# Side-chain swaps in a minibinder against a SnoaL-like domain-containing protein

An aspartate on a helix of the target, a SnoaL-like domain-containing protein, meets both the backbone and an arginine of an 84-residue helical minibinder. The rest of the site combines hydrophobic side chains with loops that offer backbone hydrogen bonds. All structures and outcomes here come from computation rather than measurement.

Target sequence: MPRTQRSYPSDLTDARWELPEPTPCGSWDERTRNGWYYWGMQEETARSAIDTFISAFNASDDSYVTALLSQALTSDVVFWGPLGRVEGIAAVERFVLDIRRHPAGTGTMVRCSAVDMPDEWARYQWVFTTPDGGPRLAGTDVVHLRRSLIDQVIVFAGEIEPSTS

Starting binder: MLLIERLVAAVRELPPEFSPLLTLIVGQAQSQFNQTRRRVRRENPGGELSEEEIEAEAERRWREEHPREIALAQRVIAARRALR

Predicted complex (target, then binder):
């Protein structure tokens, strides 16, 4: 019989799955596993809130927007847009509805990068396209999470220019 | 006054409830203009061009490179002004 437990619980993290932690018979590798498990839970929680927020832009009908935003954002969310700041989930809802009323028709918002979450802050890239194939919008968002919901959003509109050497 | 500055001013003059889409459109346009201006500066490291000349060349290139984005911004501004 092995004297140590080396198997892992279910892998809950993508970024750190490459560290196959032993699953010792002892109960208390858990400081290391709690670090990995906690980090993986935070990233999955952030990804869930972010994708729910994005889904509000893509809702089949405007009547779904309020409920979707409530599942993603705190009521006191602060949204730092490229040219202005808004406060409160009601103001963010008006923002989303205005974008959904794009002159070329209801567009599609897609997260086009992984979610990167070093701590309580997460970042991701997005694109927004319209049915007529018109000019796309793109950007990078940075979000903060509080108790599994987004309480701050910072939007950088436009693609980041690659560094030149 | 540069066109990008006029677009930003137009967005800021609208009531906040009419401007959210425009903040994304014009915010992206500003990023694109800034990137173009950085390229023009890099091409003139000796400082032979004044800042005014750099910005004029950047506006010329930016309008050539992003005509559809600029047209979209102008179209949405006009539509939102008609609503107020």
């Amino acid at each position: 019989m092995p004297r140590t437990q080396r198997s892992y619980p279910s892998d809950l993290t993508d970024a750190r799955w490459e560290l196959p932690e032993p699953t010792p018979c002892g109960s208390w590798d858990e400081r290391t596993r709690n670090g990995w498990y906690y980090w993986g839970m935070q990233e999955e929680t952030a990804r869930s809130a972010i994708d729910t927020f994005i889904s509000a832009f893509n809702a089949s009908d405007d009547s779904y927007v309020t409920a979707l935003l409530s599942q993603a954002l705190t009521s006191d969310v602060v949204f730092w847009g490229p040219l202005g700041r808004v406060e409160g989930i009601a103001a963010v809802e008006r923002f989303v509805l205005d974008i959904r009323r794009h002159p070329a028709g209801t567009g599609t918002m897609v997260r086009c990068s992984a979610v990167d979450m070093p701590d309580e802050w997460a970042r991701y890239q997005w694109v927004f396209t319209t049915p007529d194939g018109g000019p796309r919008l793109a950007g990078t968002d940075v979000v903060h999470l509080r108790r599994s919901l987004i309480d701050q959003v910072i939007v950088f509109a436009g693609e980041i220019e690659p560094s030149t050497s | 006054m540069l066109l990008i500055e006029r677009l930003v001013a137009a967005v800021r003059e609208l009531p906040p409830e009419f401007s959210p889409l425009l903040t994304l459109i014009v915010g992206q346009a500003q990023s694109q203009f800034n990137q173009t201006r950085r390229r023009v500066r890099r091409e003139n490291p000796g400082g032979e061009l004044s800042e005014e000349e750099i910005e004029a060349e950047a506006e010329r290139r930016w309008r050539e490179e992003h005509p559809r984005e600029i047209a979209l911004a102008q179209r949405v501004i006009a539509a939102r002004r008609a609503l107020r």

Binder helix 2 supplies most of the starting interface, with helix 4 alongside. Each round alters the incumbent, the best binder so far, and is judged against it.

## Round 1: Thr23 to Phe

The binder carrying Thr23 to Phe roughly matches the incumbent in predicted binding. On helix 2, threonine rests against target Leu83, and phenylalanine also reaches Gly84. The extra loop contact apparently adds little, and threonine stays.

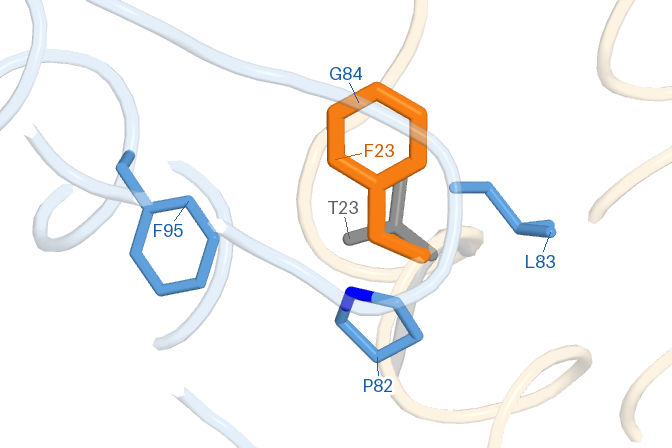
Thr23 to Phe, with the old side chain gray, the new one orange, and target Pro82, Leu83, Gly84 and Phe95 blue. Dashes in these pictures mark polar contacts in a single prediction; the text goes by what most predictions agree on, which may be fewer bonds.

## Round 2: Leu24 to Met and Ser31 to Asn

Where Leu24 to Met and Ser31 to Asn are made, predicted affinity climbs. Both sit on helix 2. Methionine keeps leucine's contacts with target Pro82 and Phe95 but trades Ile99 for the strand residues Trp126 and Val155. Serine only grazes the target, whereas asparagine hydrogen-bonds to its backbone at Ala157 and Glu159. Either swap could explain the gain, and both are carried forward.

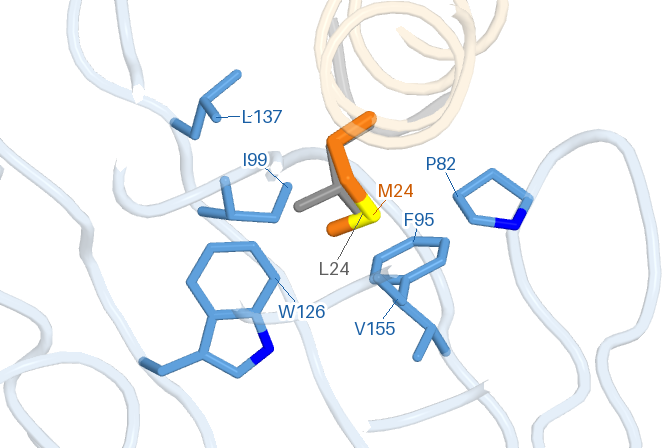
Leu24 to Met among target Pro82, Phe95, Ile99, Trp126 and Val155.

## Round 3: Asn31 to Ser and Leu72 to Trp

For Asn31 to Ser with Leu72 to Trp, the prediction is greatly weakened binding. Serine forfeits asparagine's hydrogen bonds, while tryptophan on helix 4 adds target Ala104 to His102 and Pro135. Target Glu161 also exchanges binder Arg38 and Arg42 for Arg39. The blame cannot be apportioned, and neither swap is kept.

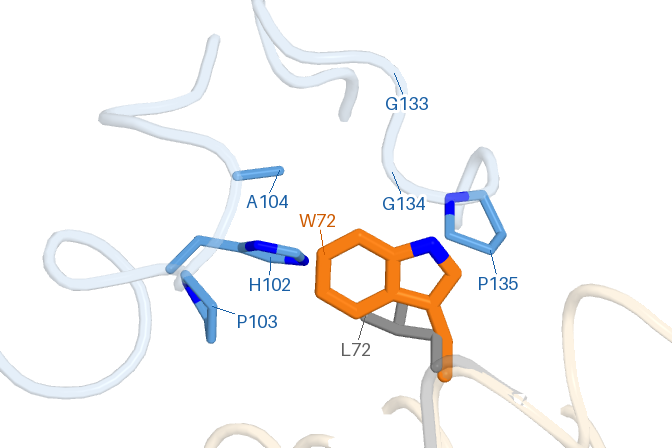
Leu72 to Trp beside target His102, Ala104 and Pro135.

## Round 4: Gln28 to Leu

Predicted affinity for the Gln28 to Leu variant goes down sharply. From helix 2, glutamine hydrogen-bonds to the target backbone at Arg136 and Ala138 and lies against Leu137 and Gly158. Leucine lacks the amide for such bonds, a plausible cause, although the variant cannot be placed reliably on the target. Glutamine stays.

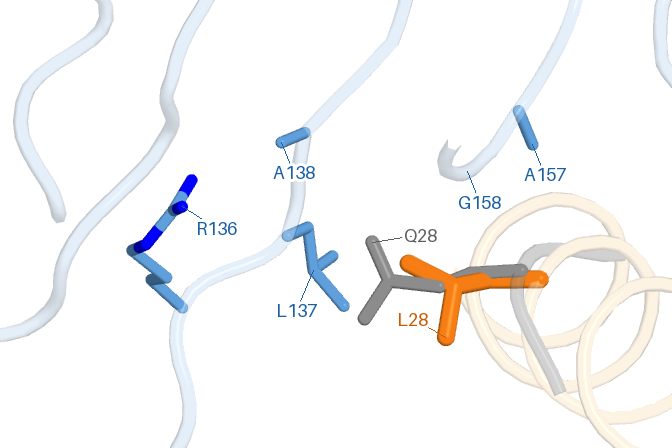
Gln28 to Leu with target Arg136, Leu137 and Ala138.

## Round 5: Leu83 to Met

Swapping the binder's own Leu83 to Met is predicted to do essentially nothing to binding. Neither side chain makes a lasting target contact from this helix 4 position. Binder Leu21 gains packing against target Asp98 without evident benefit, and the incumbent stands.

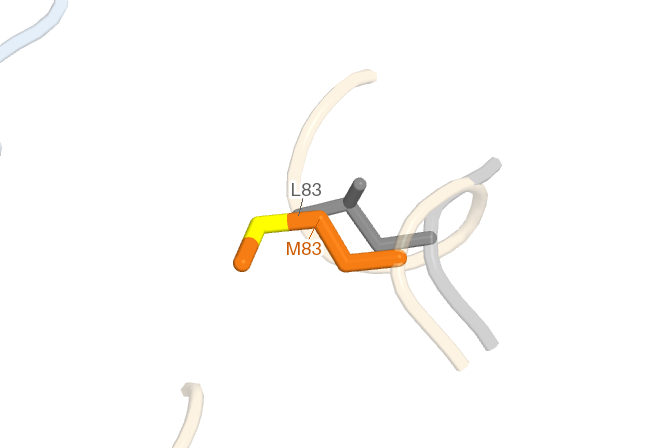
Binder Leu83 to Met, with no target residue near enough to draw.

## Round 6: Gln28 to Met and Arg38 to Val

The binder carrying Gln28 to Met and Arg38 to Val is predicted to underperform the incumbent badly. Methionine touches target Leu137, Ala157 and Gly158 without glutamine's hydrogen bonds. Farther along helix 2, valine gives up arginine's salt bridge to target Glu161. Either loss may matter, and the pair is dropped.

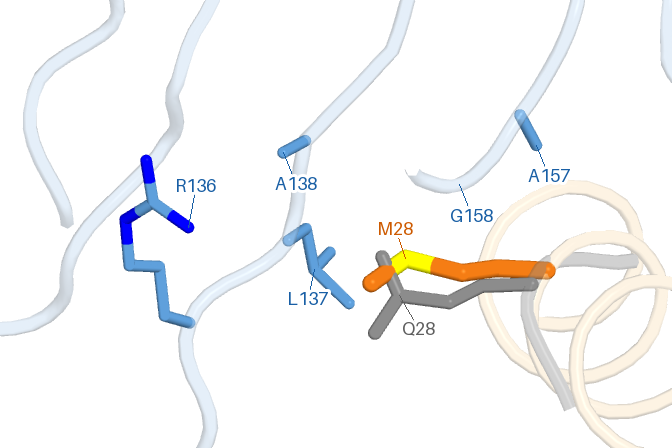
Gln28 to Met near target Leu137, Ala157 and Gly158.

## Round 7: Met24 to Ile

Where Met24 to Ile is made, modelled affinity falls. Isoleucine retains target Pro82 and Phe95 and gains Leu137, but loses Trp126 and Val155. The shorter, branched chain seems less able to reach across this hydrophobic patch, and methionine stays.

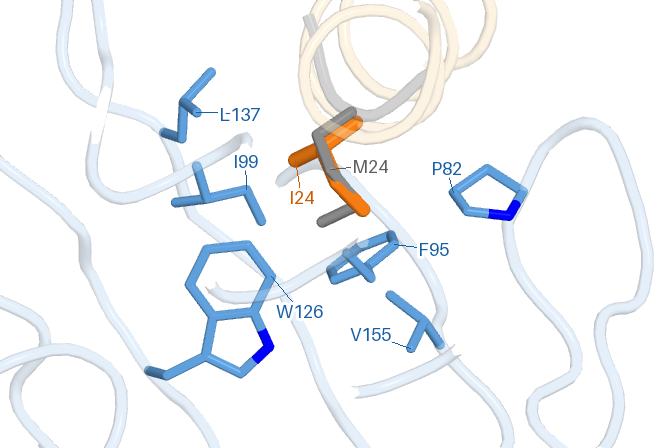
Met24 to Ile among target Phe95, Trp126, Leu137 and Val155.

## Round 8: Thr23 to Ile and Gln28 to Trp

For Thr23 to Ile with Gln28 to Trp, computed binding is much weakened. Isoleucine meets target Leu83 as threonine does. Tryptophan leans on target Leu137 and Ala157 without glutamine's hydrogen bonds, while binder Asn31 and Arg68 lose contacts too. The bulky ring may disturb its neighbours, though its effect is not isolated. Both swaps are discarded.

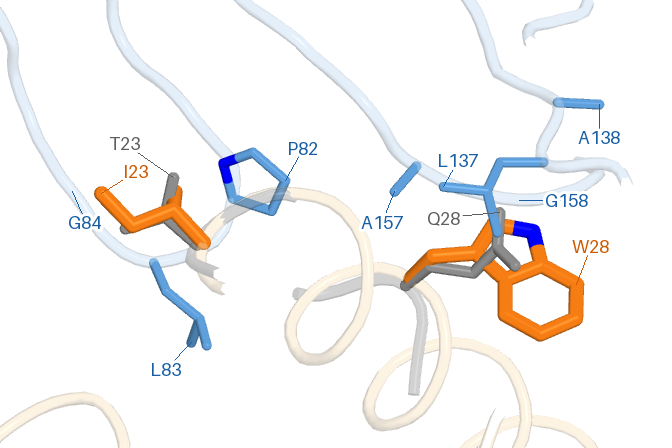
Thr23 to Ile and Gln28 to Trp with target Leu83, Leu137 and Ala157.

## Round 9: Gln28 to Val and Arg68 to Met

Predicted affinity for the variant with Gln28 to Val and Arg68 to Met drops steeply. Both positions keep their packing but lose hydrogen bonds to the target backbone: valine at Arg136 and Ala138, and methionine, on helix 4, at Gly133. Binder Met24 also changes partners, further blurring the cause. The incumbent stands.

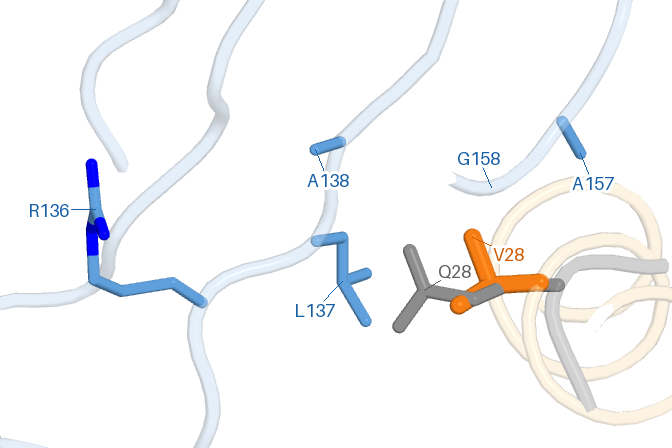
Gln28 to Val beside target Arg136, Leu137 and Ala138.

## Round 10: Arg42 to Tyr

Arg42 to Tyr is expected to reduce binding. The helix 2 arginine forms a salt bridge with target Glu161, whereas tyrosine merely brushes Thr164. Losing the charge pair probably outweighs the contacts gained elsewhere, and arginine stays.

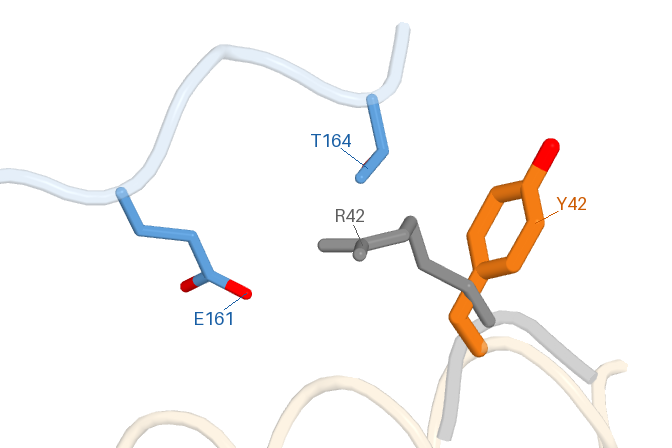
Arg42 to Tyr with target Glu161 and Thr164.

## Round 11: Arg80 to Gly

The binder carrying Arg80 to Gly falls far short of the incumbent in predicted binding. The salt bridge from helix 4 to target Asp98 disappears, and binder Arg68 and Glu69 lose contacts along the target's Gly133 to Pro135 loop. Glycine may loosen the helix as well as remove the charge. The swap is dropped.

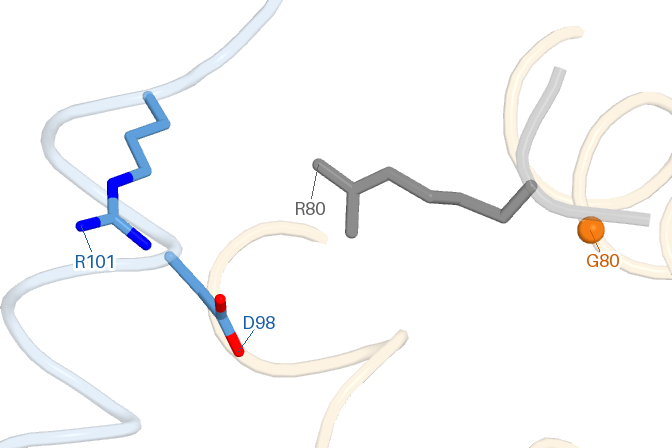
Arg80 to Gly with target Asp98 and Arg101.

## Round 12: Ser19 to His and Asn31 to Arg

Where Ser19 to His and Asn31 to Arg are made, predicted affinity plunges. In the incumbent, Ser19 on helix 2 skims target Asp98, and Asn31 bonds to the target backbone. The variant has no dependable bound arrangement, so its contacts cannot explain the result. Neither swap is kept.

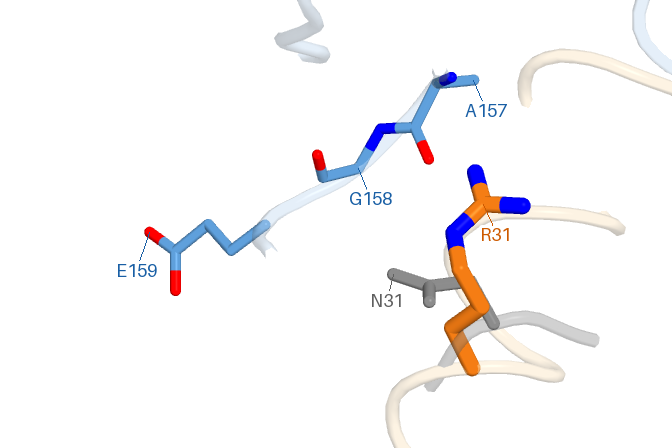
Asn31 to Arg with target Ala157, Gly158 and Glu159.

## Round 13: Arg68 to Val

For Arg68 to Val, the prediction is severely weakened binding. Valine still touches target Pro135 but loses Gly134 and the hydrogen bond to the Gly133 backbone. This loop appears to favor a long side chain ending in a hydrogen-bond donor. Arginine stays.

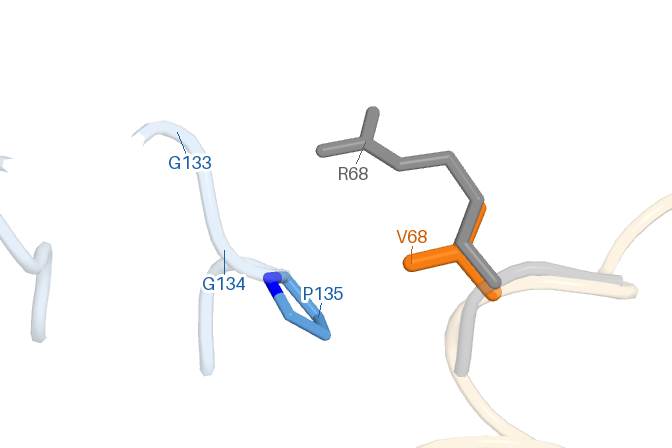
Arg68 to Val beside target Gly133, Gly134 and Pro135.

## Round 14: Asn31 to Lys

Predicted affinity for the Asn31 to Lys variant goes far down. Lysine keeps the hydrogen bond to target Ala157 and shifts its packing to Gly158, but loses the bond to Glu159. A compact, neutral amide probably fits this stretch of backbone better than a long cation. Asparagine stays.

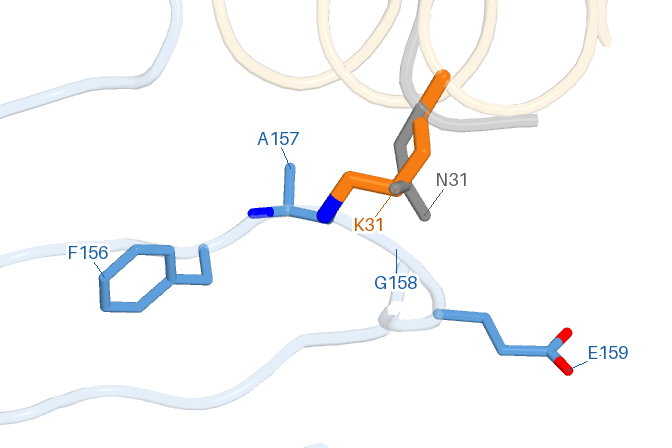
Asn31 to Lys along target Phe156, Ala157, Gly158 and Glu159.

## Round 15: Gln28 to Met

On its own, Gln28 to Met is predicted to reduce binding greatly. Methionine again lies against target Leu137, Ala157 and Gly158 without bonding to Arg136 or Ala138. A large loss thus occurs even with binder Arg38 intact, suggesting that similar size cannot substitute for the amide. The incumbent stands.

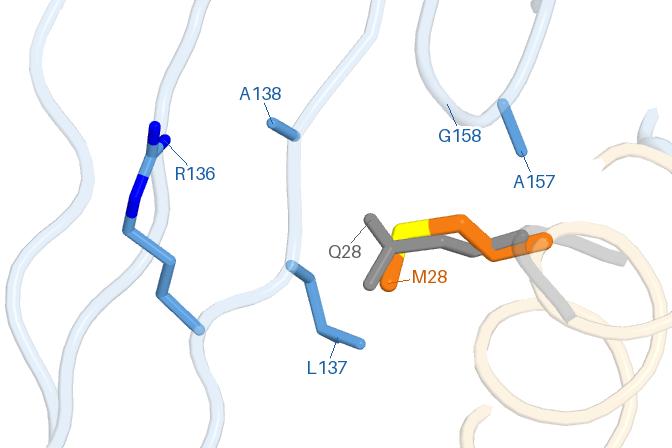
Gln28 to Met with target Arg136, Leu137, Ala138 and Ala157.

## Round 16: Ile25 to Phe and Arg68 to Leu

The binder carrying Ile25 to Phe and Arg68 to Leu trails the incumbent by a wide predicted margin. Phenylalanine on helix 2 firms up a faint contact with target Leu137, while leucine keeps Pro135 but loses Gly133 and Gly134. Binder Leu21 also loses its backbone bond to target Asp98. The result echoes Arg68 to Val, though phenylalanine may contribute. Both swaps are dropped.

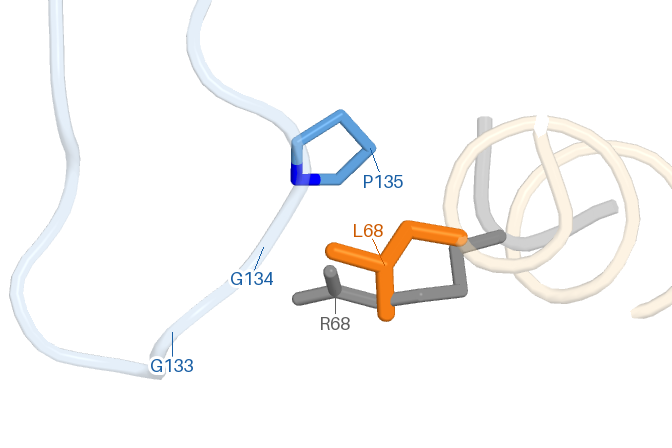
Arg68 to Leu beside target Gly133, Gly134 and Pro135.

## Round 17: Pro20 to Gly

Where Pro20 to Gly is made, predicted affinity climbs steeply. Near the start of helix 2, proline rests against target Phe95 and Asp98, whereas glycine hydrogen-bonds to Asp98 through its backbone. Proline has no backbone NH, so the swap plausibly supplies a donor while making room for the aspartate.

Elsewhere, binder Val11 and Arg12 engage target Leu83, and binder Glu17 meets target Arg94. Binder Leu21 leaves target Ile99, and binder Met24 leaves target Pro82 and Phe95, suggesting that the interface resettles. This variant becomes the incumbent.

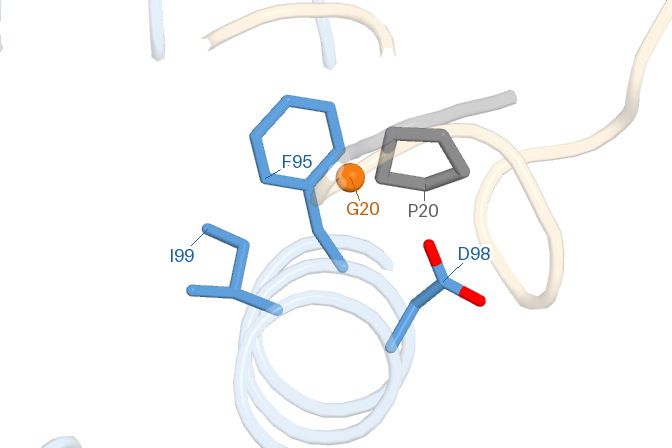
Pro20 to Gly with target Phe95, Asp98 and Ile99.

## Round 18: Leu21 to Asn

For Leu21 to Asn, computed binding is weakened. This helix 2 position keeps its backbone bond to target Asp98 and its contact with His102, and adds packing against Asp98, so local contacts do not explain the decline. Farther away, binder Glu17 and Phe18 gain contacts while Arg12, Ile25 and Arg68 lose some. Leucine stays.

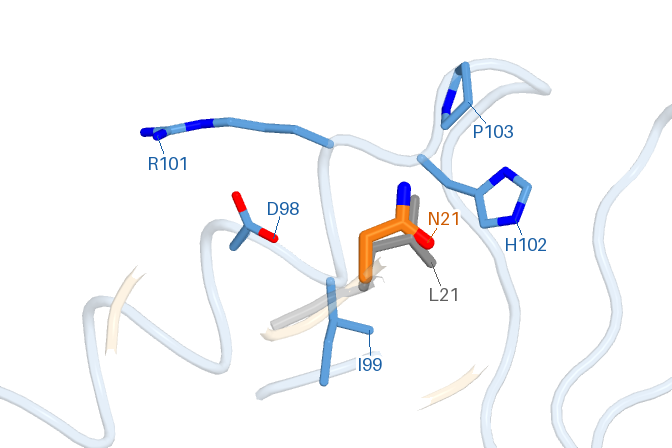
Leu21 to Asn near target Asp98, Ile99 and His102.

## The resulting design

The best design carries Pro20 to Gly, Leu24 to Met and Ser31 to Asn. It is predicted to bind far better than the starting binder, with a confidently modelled interface.

Final binder: MLLIERLVAAVRELPPEFSGLLTMIVGQAQNQFNQTRRRVRRENPGGELSEEEIEAEAERRWREEHPREIALAQRVIAARRALR

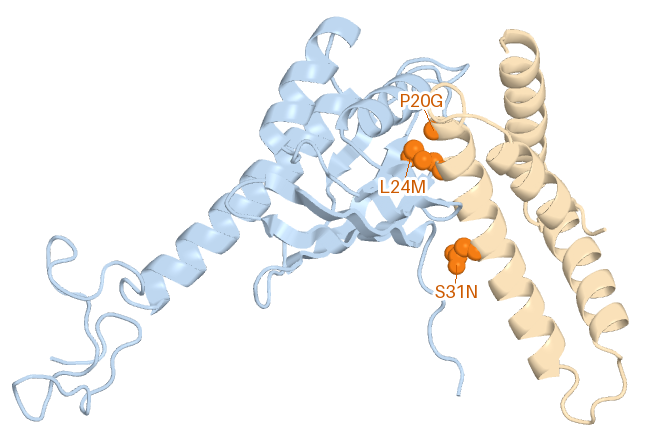
The final complex, with the target pale blue, the binder pale orange and side chains that differ from the start as orange spheres.

## What this target wants from a binder

The predictions favor polar side chains matched to the target's backbone: binder Gln28 at Arg136 and Ala138, binder Asn31 at Glu159, and binder Arg68 at Gly133. Target Asp98 is best served by the backbone of binder Gly20 and Leu21 together with the charge of Arg80. Target Glu161 pairs with binder Arg38 and Arg42, of which only Arg42 is tested alone.

Among nonpolar binder residues, the predictions prefer leucine to asparagine at position 21, and flexible methionine to isoleucine at position 24, which finally lies against target Ile99, Trp126, Phe128 and Leu137. Binder positions 23 and 83 tolerate the single swaps tried. The predictions argue against proline at 20, hydrophobic replacements at 28 or 68, long cations at 31 and removal of the salt-bridging arginines.